Engineer: The target is calpastatin, with this sequence: MKSHNLERYISAQKSVYQTALGELKSGKKQSHWMWYIFPQIQGLGYTEISKRYAIEDLEEAAEYLQHRMLGPRLILLSHVLLSLETNDAHKIFGSPDDLKLKSCMTLFSHVPGADPVFELVLKKFFNGLKDHITLKILNLQNQN

The starting design is a 67-residue minibinder: SEREKRIEILIDQLDWQLARIIFYYNLIKSGKLSDSERKESEELFNYYVKEFRKAYSALVKELKKLQ

Predicted complex (target, then binder):
Amino acid sequence: MKSHNLERYISAQKSVYQTALGELKSGKKQSHWMWYIFPQIQGLGYTEISKRYAIEDLEEAAEYLQHRMLGPRLILLSHVLLSLETNDAHKIFGSPDDLKLKSCMTLFSHVPGADPVFELVLKKFFNGLKDHITLKILNLQNQN
Amino acid sequence: SEREKRIEILIDQLDWQLARIIFYYNLIKSGKLSDSERKESEELFNYYVKEFRKAYSALVKELKKLQ
Repeated sequence: MKSHNLERYISAQKSVYQTALGELKSGKKQSHWMWYIFPQIQGLGYTEISKRYAIEDLEEAAEYLQHRMLGPRLILLSHVLLSLETNDAHKIFGSPDDLKLKSCMTLFSHVPGADPVFELVLKKFFNGLKDHITLKILNLQNQN
Repeated sequence: SEREKRIEILIDQLDWQLARIIFYYNLIKSGKLSDSERKESEELFNYYVKEFRKAYSALVKELKKLQ
């Protein structure tokens, strides 16, 4: 059984979480924190930072949500997004971070027993559509 | 600087698009897709190639301004 190192998210979020929360409440991402706050499935980038902060598989995503700090933070930030008047993720995040949000919400919505907030974010900003690549990666992982 | 921030954003965009280009290329070449799935994947492949070219052109312009 492979060990998942969630400490990398705790360490990164120590300096950026409050900034990310404040920017999202204001309706506009203005600084660089996407990988640490809305992580995506492994395989969606080739930079060292995108690989370091990628979620390896659905098991790690489940552990992330069960983590007493990381899970509640992701759920809270998702509710902040639902509270905003705009339905346009691009206005909040710009490109490609708007699509990174879609990938993140798709991944975590597939964790068994996941909070419904992730699908509500997909409904609000993406017409309920999921990130096709994230689903394909998860399906390929499940075949072996 | 503001230029360095713009360059970093463009590199992030290029990374995002390239990962998708490679993913759809491998998926198309796998031989495991139906005709409709292959057509959809080819359209997405072409879309991300187009977006990659836009970001690349913008990056080259920003890099020339550093000279």

Where do they meet?

Analyst: The binder's first helix lies across several target helices and the loop holding target Leu44 to Thr47. Binder Asp12 forms a salt bridge with target Lys100, binder Asp15 and Ala19 meet the loop, and binder Trp16 rests on target Pro96, Leu99 and Lys100. Farther along, binder Phe23 reaches target Ile133 and Lys136. All structures and outcomes here are computed, not measured.

Engineer: The first round is F23Y, in helix 1. How does it fare?

Analyst: Predicted affinity is lower. Binder Phe23 lies against target Ile133 and Lys136, whereas the tyrosine version cannot be placed reliably, so the contacts leave the cost of the added hydroxyl unexplained. The starting design remains the baseline, meaning the best design so far.

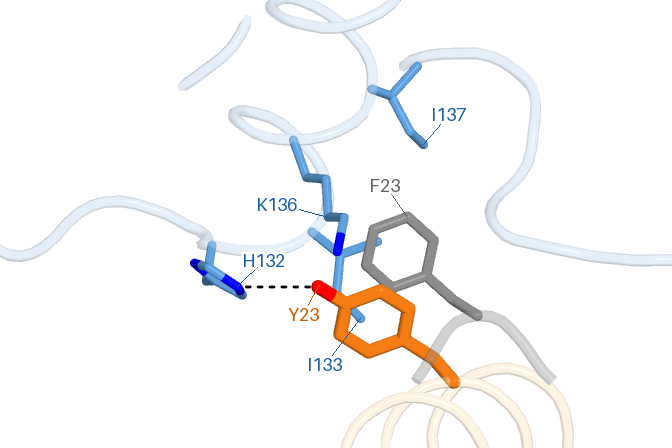
F23Y near target His132, Ile133 and Lys136, with the old side chain gray, the new one orange and target residues blue. The close-ups each come from a single predicted structure, whose polar contacts are dashed; the text counts only contacts that most of the models share.

Engineer: What about A19V, one turn earlier?

Analyst: The modelled interface improves. Like alanine, binder Val19 touches target Leu44 and Tyr46, and its extra methyl groups probably fill that hydrophobic space better. Binder Asp12 also gains hydrogen bonds to target Trp35, Thr47 and Ser50 and escapes the like charge of target Asp97, though binder Gln13 loses its bond to the backbone of target Ser95. Val19 joins the baseline.

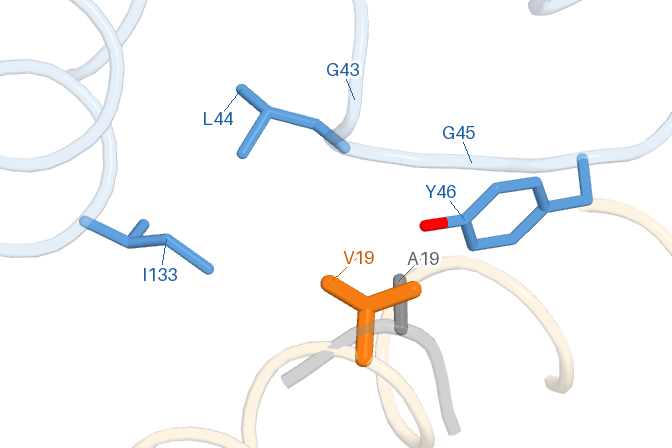
A19V beside target Leu44, Gly45 and Tyr46.

Engineer: And R3S, D15A, W16F and Q17N together, all in helix 1?

Analyst: They come out far behind in the prediction, with no dependable binding arrangement. In the baseline, binder Asp15 hydrogen-bonds to the target loop, while binder Trp16 bonds to target Gln40 and covers Leu44, Pro96, Leu99 and Lys100. Alanine and phenylalanine side chains cannot make those bonds. Binder Arg3 and Gln17 have little or no target contact, but this round isolates no single cause.

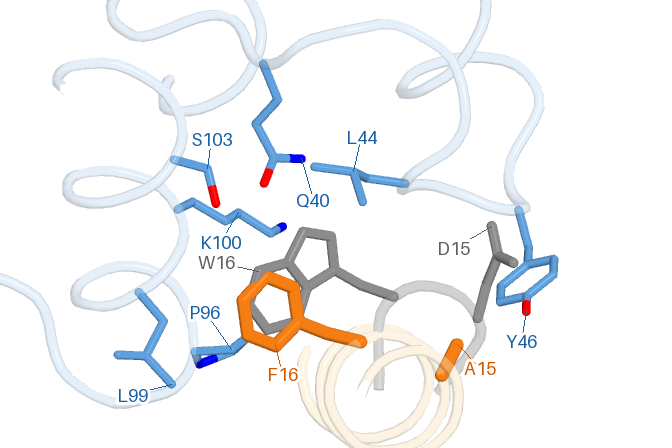
W16F and D15A among target Gln40, Leu44, Tyr46, Pro96, Leu99 and Lys100.

Engineer: What does F23Y do with Val19 present?

Analyst: Predicted affinity is about the same, so Phe23 stays. Either ring sits against target His132, Ile133 and Lys136, and tyrosine adds a hydrogen bond to His132 without evident benefit. Set beside the first round, this suggests that a replacement's effect depends on its neighbours.

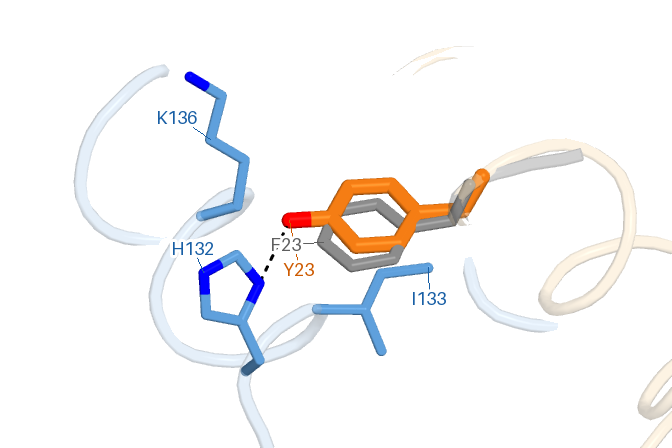
F23Y against target His132, Ile133 and Lys136.

Engineer: How about D15A alone?

Analyst: The predicted effect is strongly negative. Binder Asp15 nestles against target Gly45, Tyr46 and Thr47, hydrogen-bonding to the backbone of Tyr46 and Thr47. With alanine, the binder has no convincing placement. Exposed loop backbone needs polar partners, and a methyl group probably leaves that need unmet.

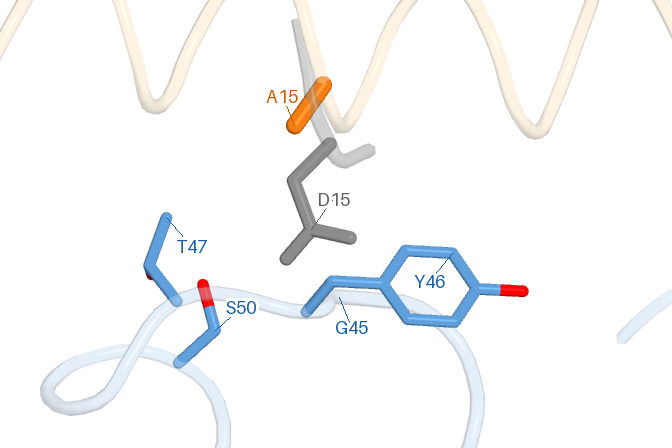
D15A beside target Gly45, Tyr46 and Thr47.

Engineer: What happens with I9H, earlier in helix 1?

Analyst: The modelled interface deteriorates. Binder Ile9 leans on target His32, and histidine keeps that contact while adding a hydrogen bond. Binder Gln13 also regains its bond to target Ser95. These gains don't explain the result, though stripping water from a polar ring may cost more than the bonds repay.

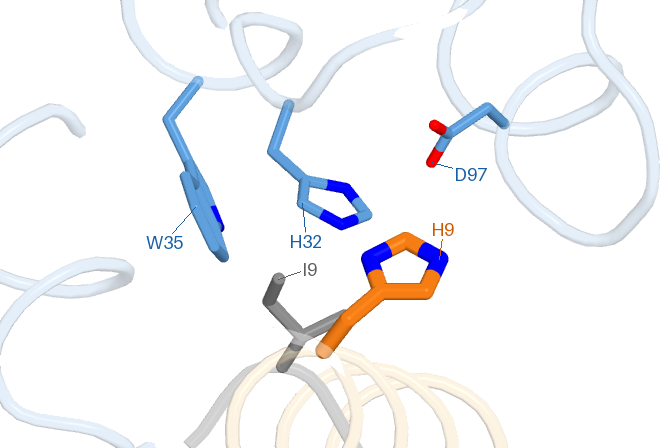
I9H near target His32, Trp35 and Asp97.

Engineer: Next are D15S, R20Q and F23Y in helix 1, with Y48H in helix 2. What is the result?

Analyst: Predicted affinity is much higher, and all four enter the baseline. Binder Ser15 keeps the backbone bond to target Tyr46 but not Thr47. Binder Gln20 gives up arginine's salt bridge to target Asp131 and hydrogen bond to Ser103. Binder Tyr23 bonds to target His132, while binder His48 only grazes target Leu99, where tyrosine made fuller contact. Smaller side chains may let the binder settle better, but the contacts are mostly losses, and no single replacement can take the credit.

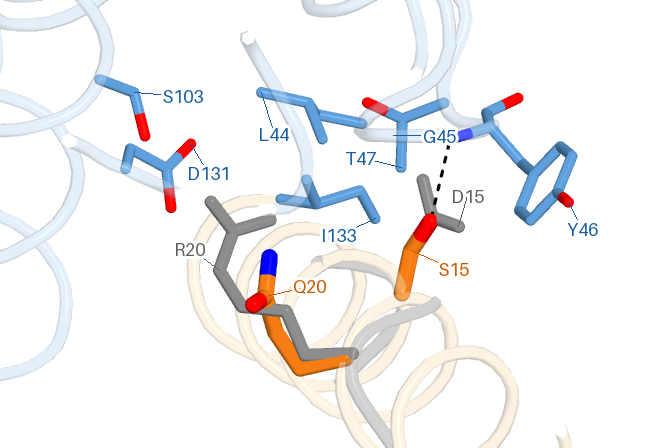
D15S and R20Q with target Tyr46, Thr47, Ser103 and Asp131.

Engineer: From there, what about S15W, W16L, Q20Y and Y23F?

Analyst: That set is predicted to be very harmful, leaving no trustworthy model of the complex. It removes the binder hydroxyls that bond to target Tyr46 and His132, shrinks the broad ring of binder Trp16, and enlarges Gln20, which scarcely reaches the target. Lost contact and crowding are both plausible, but cannot be separated here.

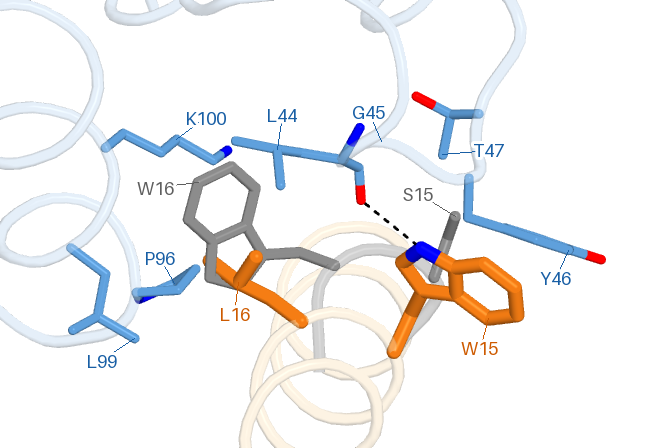
W16L and S15W among target Leu44, Tyr46, Pro96, Leu99 and Lys100.

Engineer: And K5L, near the start of helix 1?

Analyst: The modelled interface is essentially unchanged in quality. Binder Lys5 has no persistent target contact, while leucine reaches target His32. That contact may be too peripheral to matter, and the baseline keeps lysine.

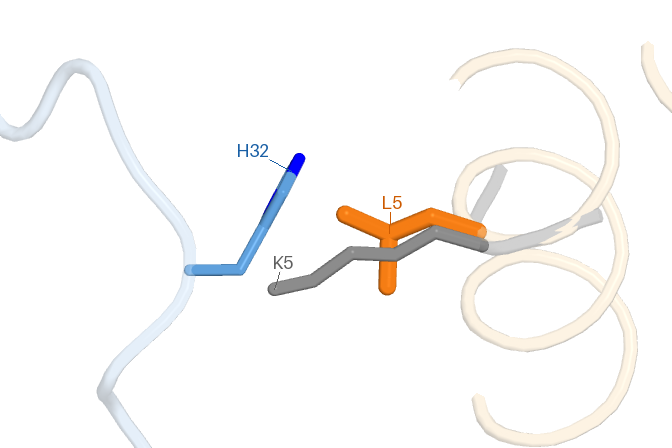
K5L beside target His32.

Engineer: How does Y23S compare?

Analyst: It comes out behind in the prediction. Binder Tyr23 spans target His132, Ile133 and Lys136 and hydrogen-bonds to His132, but serine retains only the Ile133 contact. It is probably too short to cover this patch, even with binder Gln20 now resting on target Ile133.

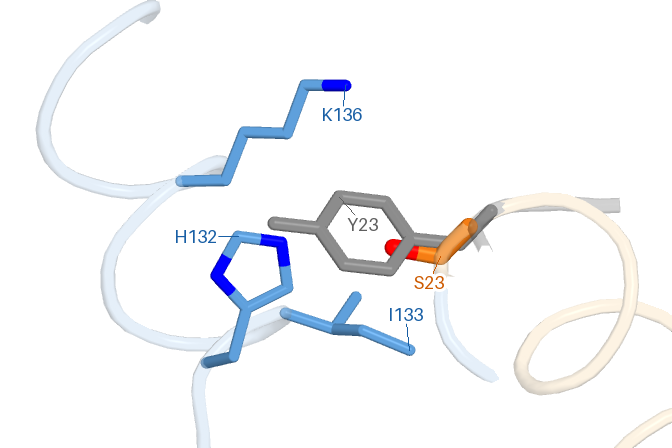
Y23S facing target His132, Ile133 and Lys136.

Engineer: What about L27A, a turn farther along?

Analyst: It is predicted to be harmless, with no gain either. Binder Leu27 just brushes target His132, and alanine makes no lasting contact, so there seems little to lose. Leucine stays.

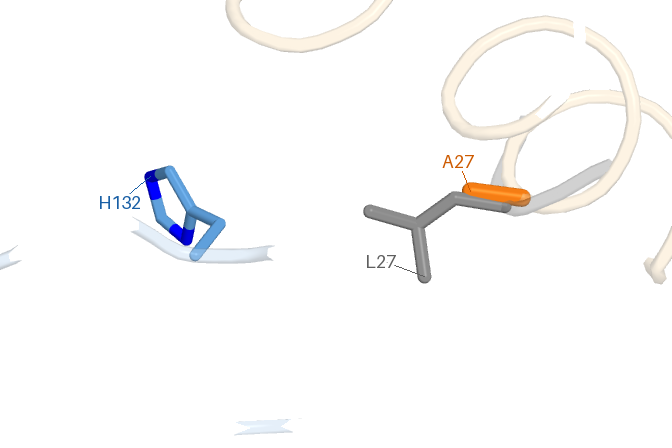
L27A near target His132.

Engineer: What follows from E8M, L14A and Q17N in helix 1, plus E42K in helix 2?

Analyst: The predicted effect is negative. Unlike glutamate, binder Met8 reaches target Trp35 and Ile49. Binder positions 14 and 42 remain out of contact, and 17 remains marginal. Binder Tyr47 gains a hydrogen bond to target Ser95, but binder Glu51 loses its own, and binder Ser15 loses its bond to target Tyr46. Those losses may outweigh the new hydrophobic contact, though which replacement causes them is unclear.

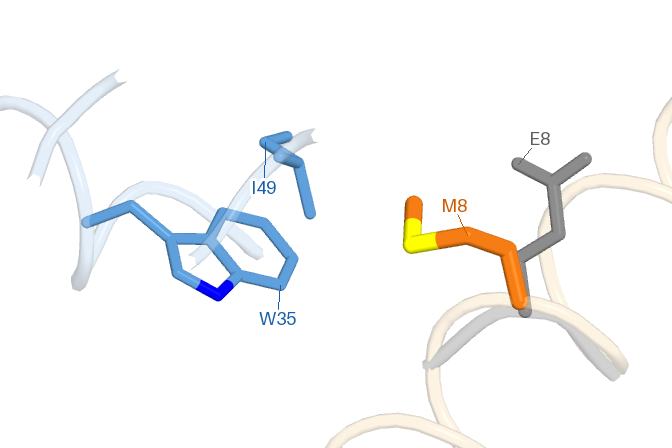
E8M beside target Trp35 and Ile49.

Engineer: And D12L and Q20R, with H48D and E51N in helix 2?

Analyst: Predicted affinity is far lower, and the binder's position becomes uncertain. Binder Asp12 hydrogen-bonds to target Trp35, Thr47 and Ser50 and pairs with Lys100, none of which leucine's side chain can do. That is a likely cause, although the round also alters binder Glu51, which bonds to target Ser95, and the charges at the lightly engaged binder positions 20 and 48.

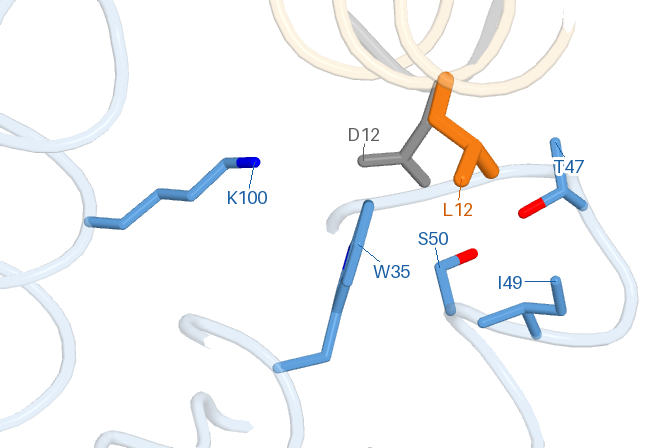
D12L among target Trp35, Thr47, Ser50 and Lys100.

Engineer: What does S15W do by itself?

Analyst: The modelled interface deteriorates sharply, and no reliable arrangement emerges. Binder Ser15 offers a small hydroxyl to the backbone of target Tyr46. Tryptophan removes it and probably needs more room than the loop allows.

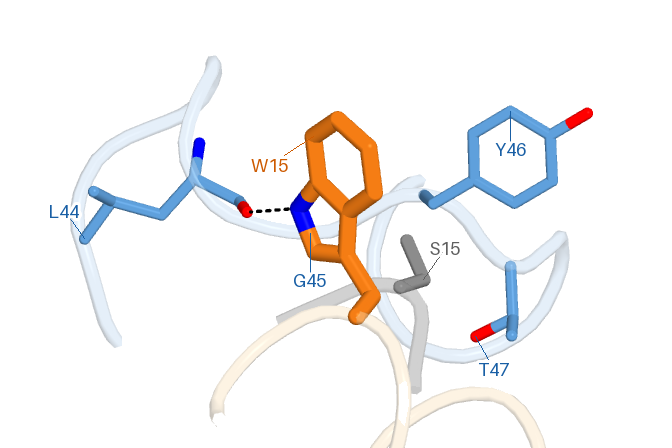
S15W beside target Leu44, Gly45, Tyr46 and Thr47.

Engineer: How about Y23L?

Analyst: This replacement comes out far behind in the prediction. Binder Leu23 touches target Ile133 but loses tyrosine's contacts with His132 and Lys136. Since phenylalanine covers the same patch as tyrosine, a flat ring seems to matter more than hydrophobicity alone. The contacts don't explain why leucine costs more than serine.

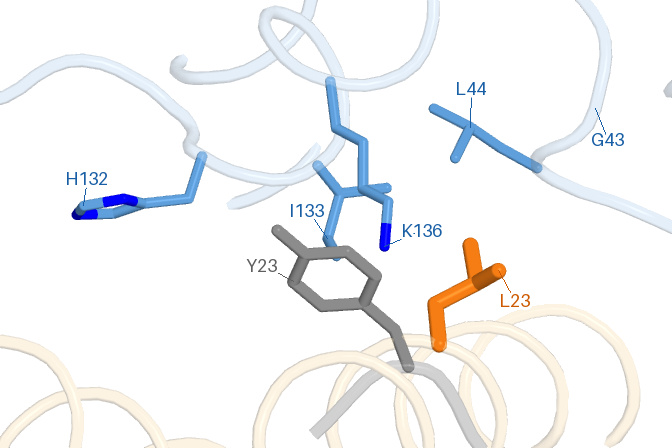
Y23L near target Leu44, His132, Ile133 and Lys136.

Engineer: And S15F?

Analyst: It is predicted to be very harmful. The hydroxyl linking binder Ser15 to target Tyr46 is gone, and the complex cannot be modelled with confidence. Bulk may contribute, but alanine also fares badly here, so the shared problem is probably the missing bond to the loop backbone.

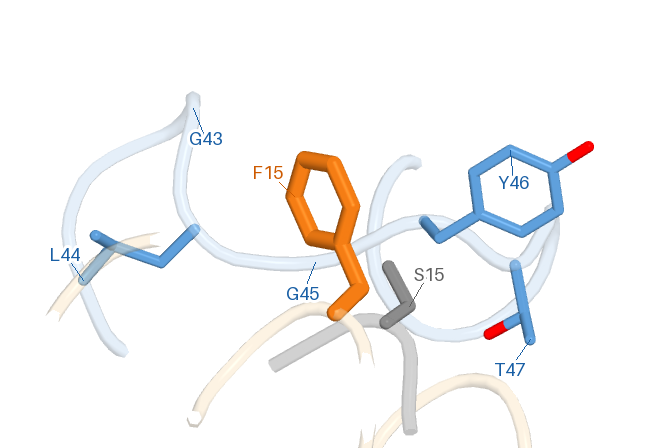
S15F alongside target Gly45, Tyr46 and Thr47.

Engineer: What about L18D, also in helix 1?

Analyst: Predicted affinity is higher, and Asp18 joins the baseline. Binder Leu18 has no consistent target contact, whereas aspartate touches target Tyr46 and hydrogen-bonds to it. This added polar hold on the loop appears to outweigh the loss of the bond between binder Asp12 and target Ser50.

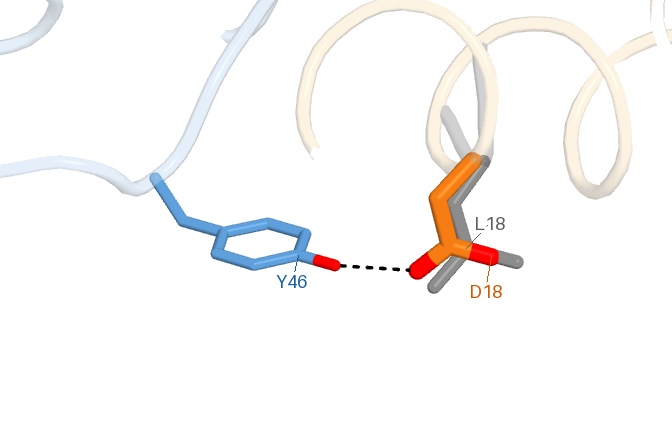
L18D beside target Tyr46.

Engineer: Which design is best overall?

Analyst: The one carrying D15S, L18D, A19V, R20Q, F23Y and Y48H: SEREKRIEILIDQLSWQDVQIIYYYNLIKSGKLSDSERKESEELFNYHVKEFRKAYSALVKELKKLQ

It comes out far ahead of the start in the prediction, with a confidently modelled interface.

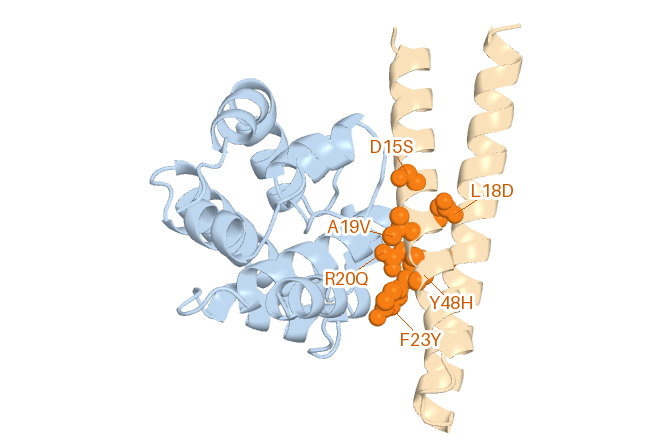
The final complex, with the target pale blue, the binder pale orange and side chains that differ from the start as orange spheres.

Engineer: So what does this target want from a binder?

Analyst: The predictions favor a helix fitted closely to the target loop around Leu44 and Tyr46. On the binder, that means a small hydrogen-bonding residue at 15, such as serine or aspartate, with aspartate at 18 and valine at 19. They also favor an aromatic ring at binder position 23, across target His132, Ile133 and Lys136.

The best model keeps binder Asp12 against target Trp35, Thr47 and Lys100, and binder Trp16 over target Leu44, Pro96, Leu99 and Lys100, although neither is ever replaced alone. Binder Ile9 meets target His32, while binder Tyr47 and Glu51 reach target Leu99 and Ser95 from helix 2.

The predictions argue against alanine or large rings at binder position 15, serine or leucine at 23, and histidine at 9. They also caution against judging a replacement by its new contacts alone, since an extra hydrogen bond or hydrophobic touch often brings no gain in predicted affinity.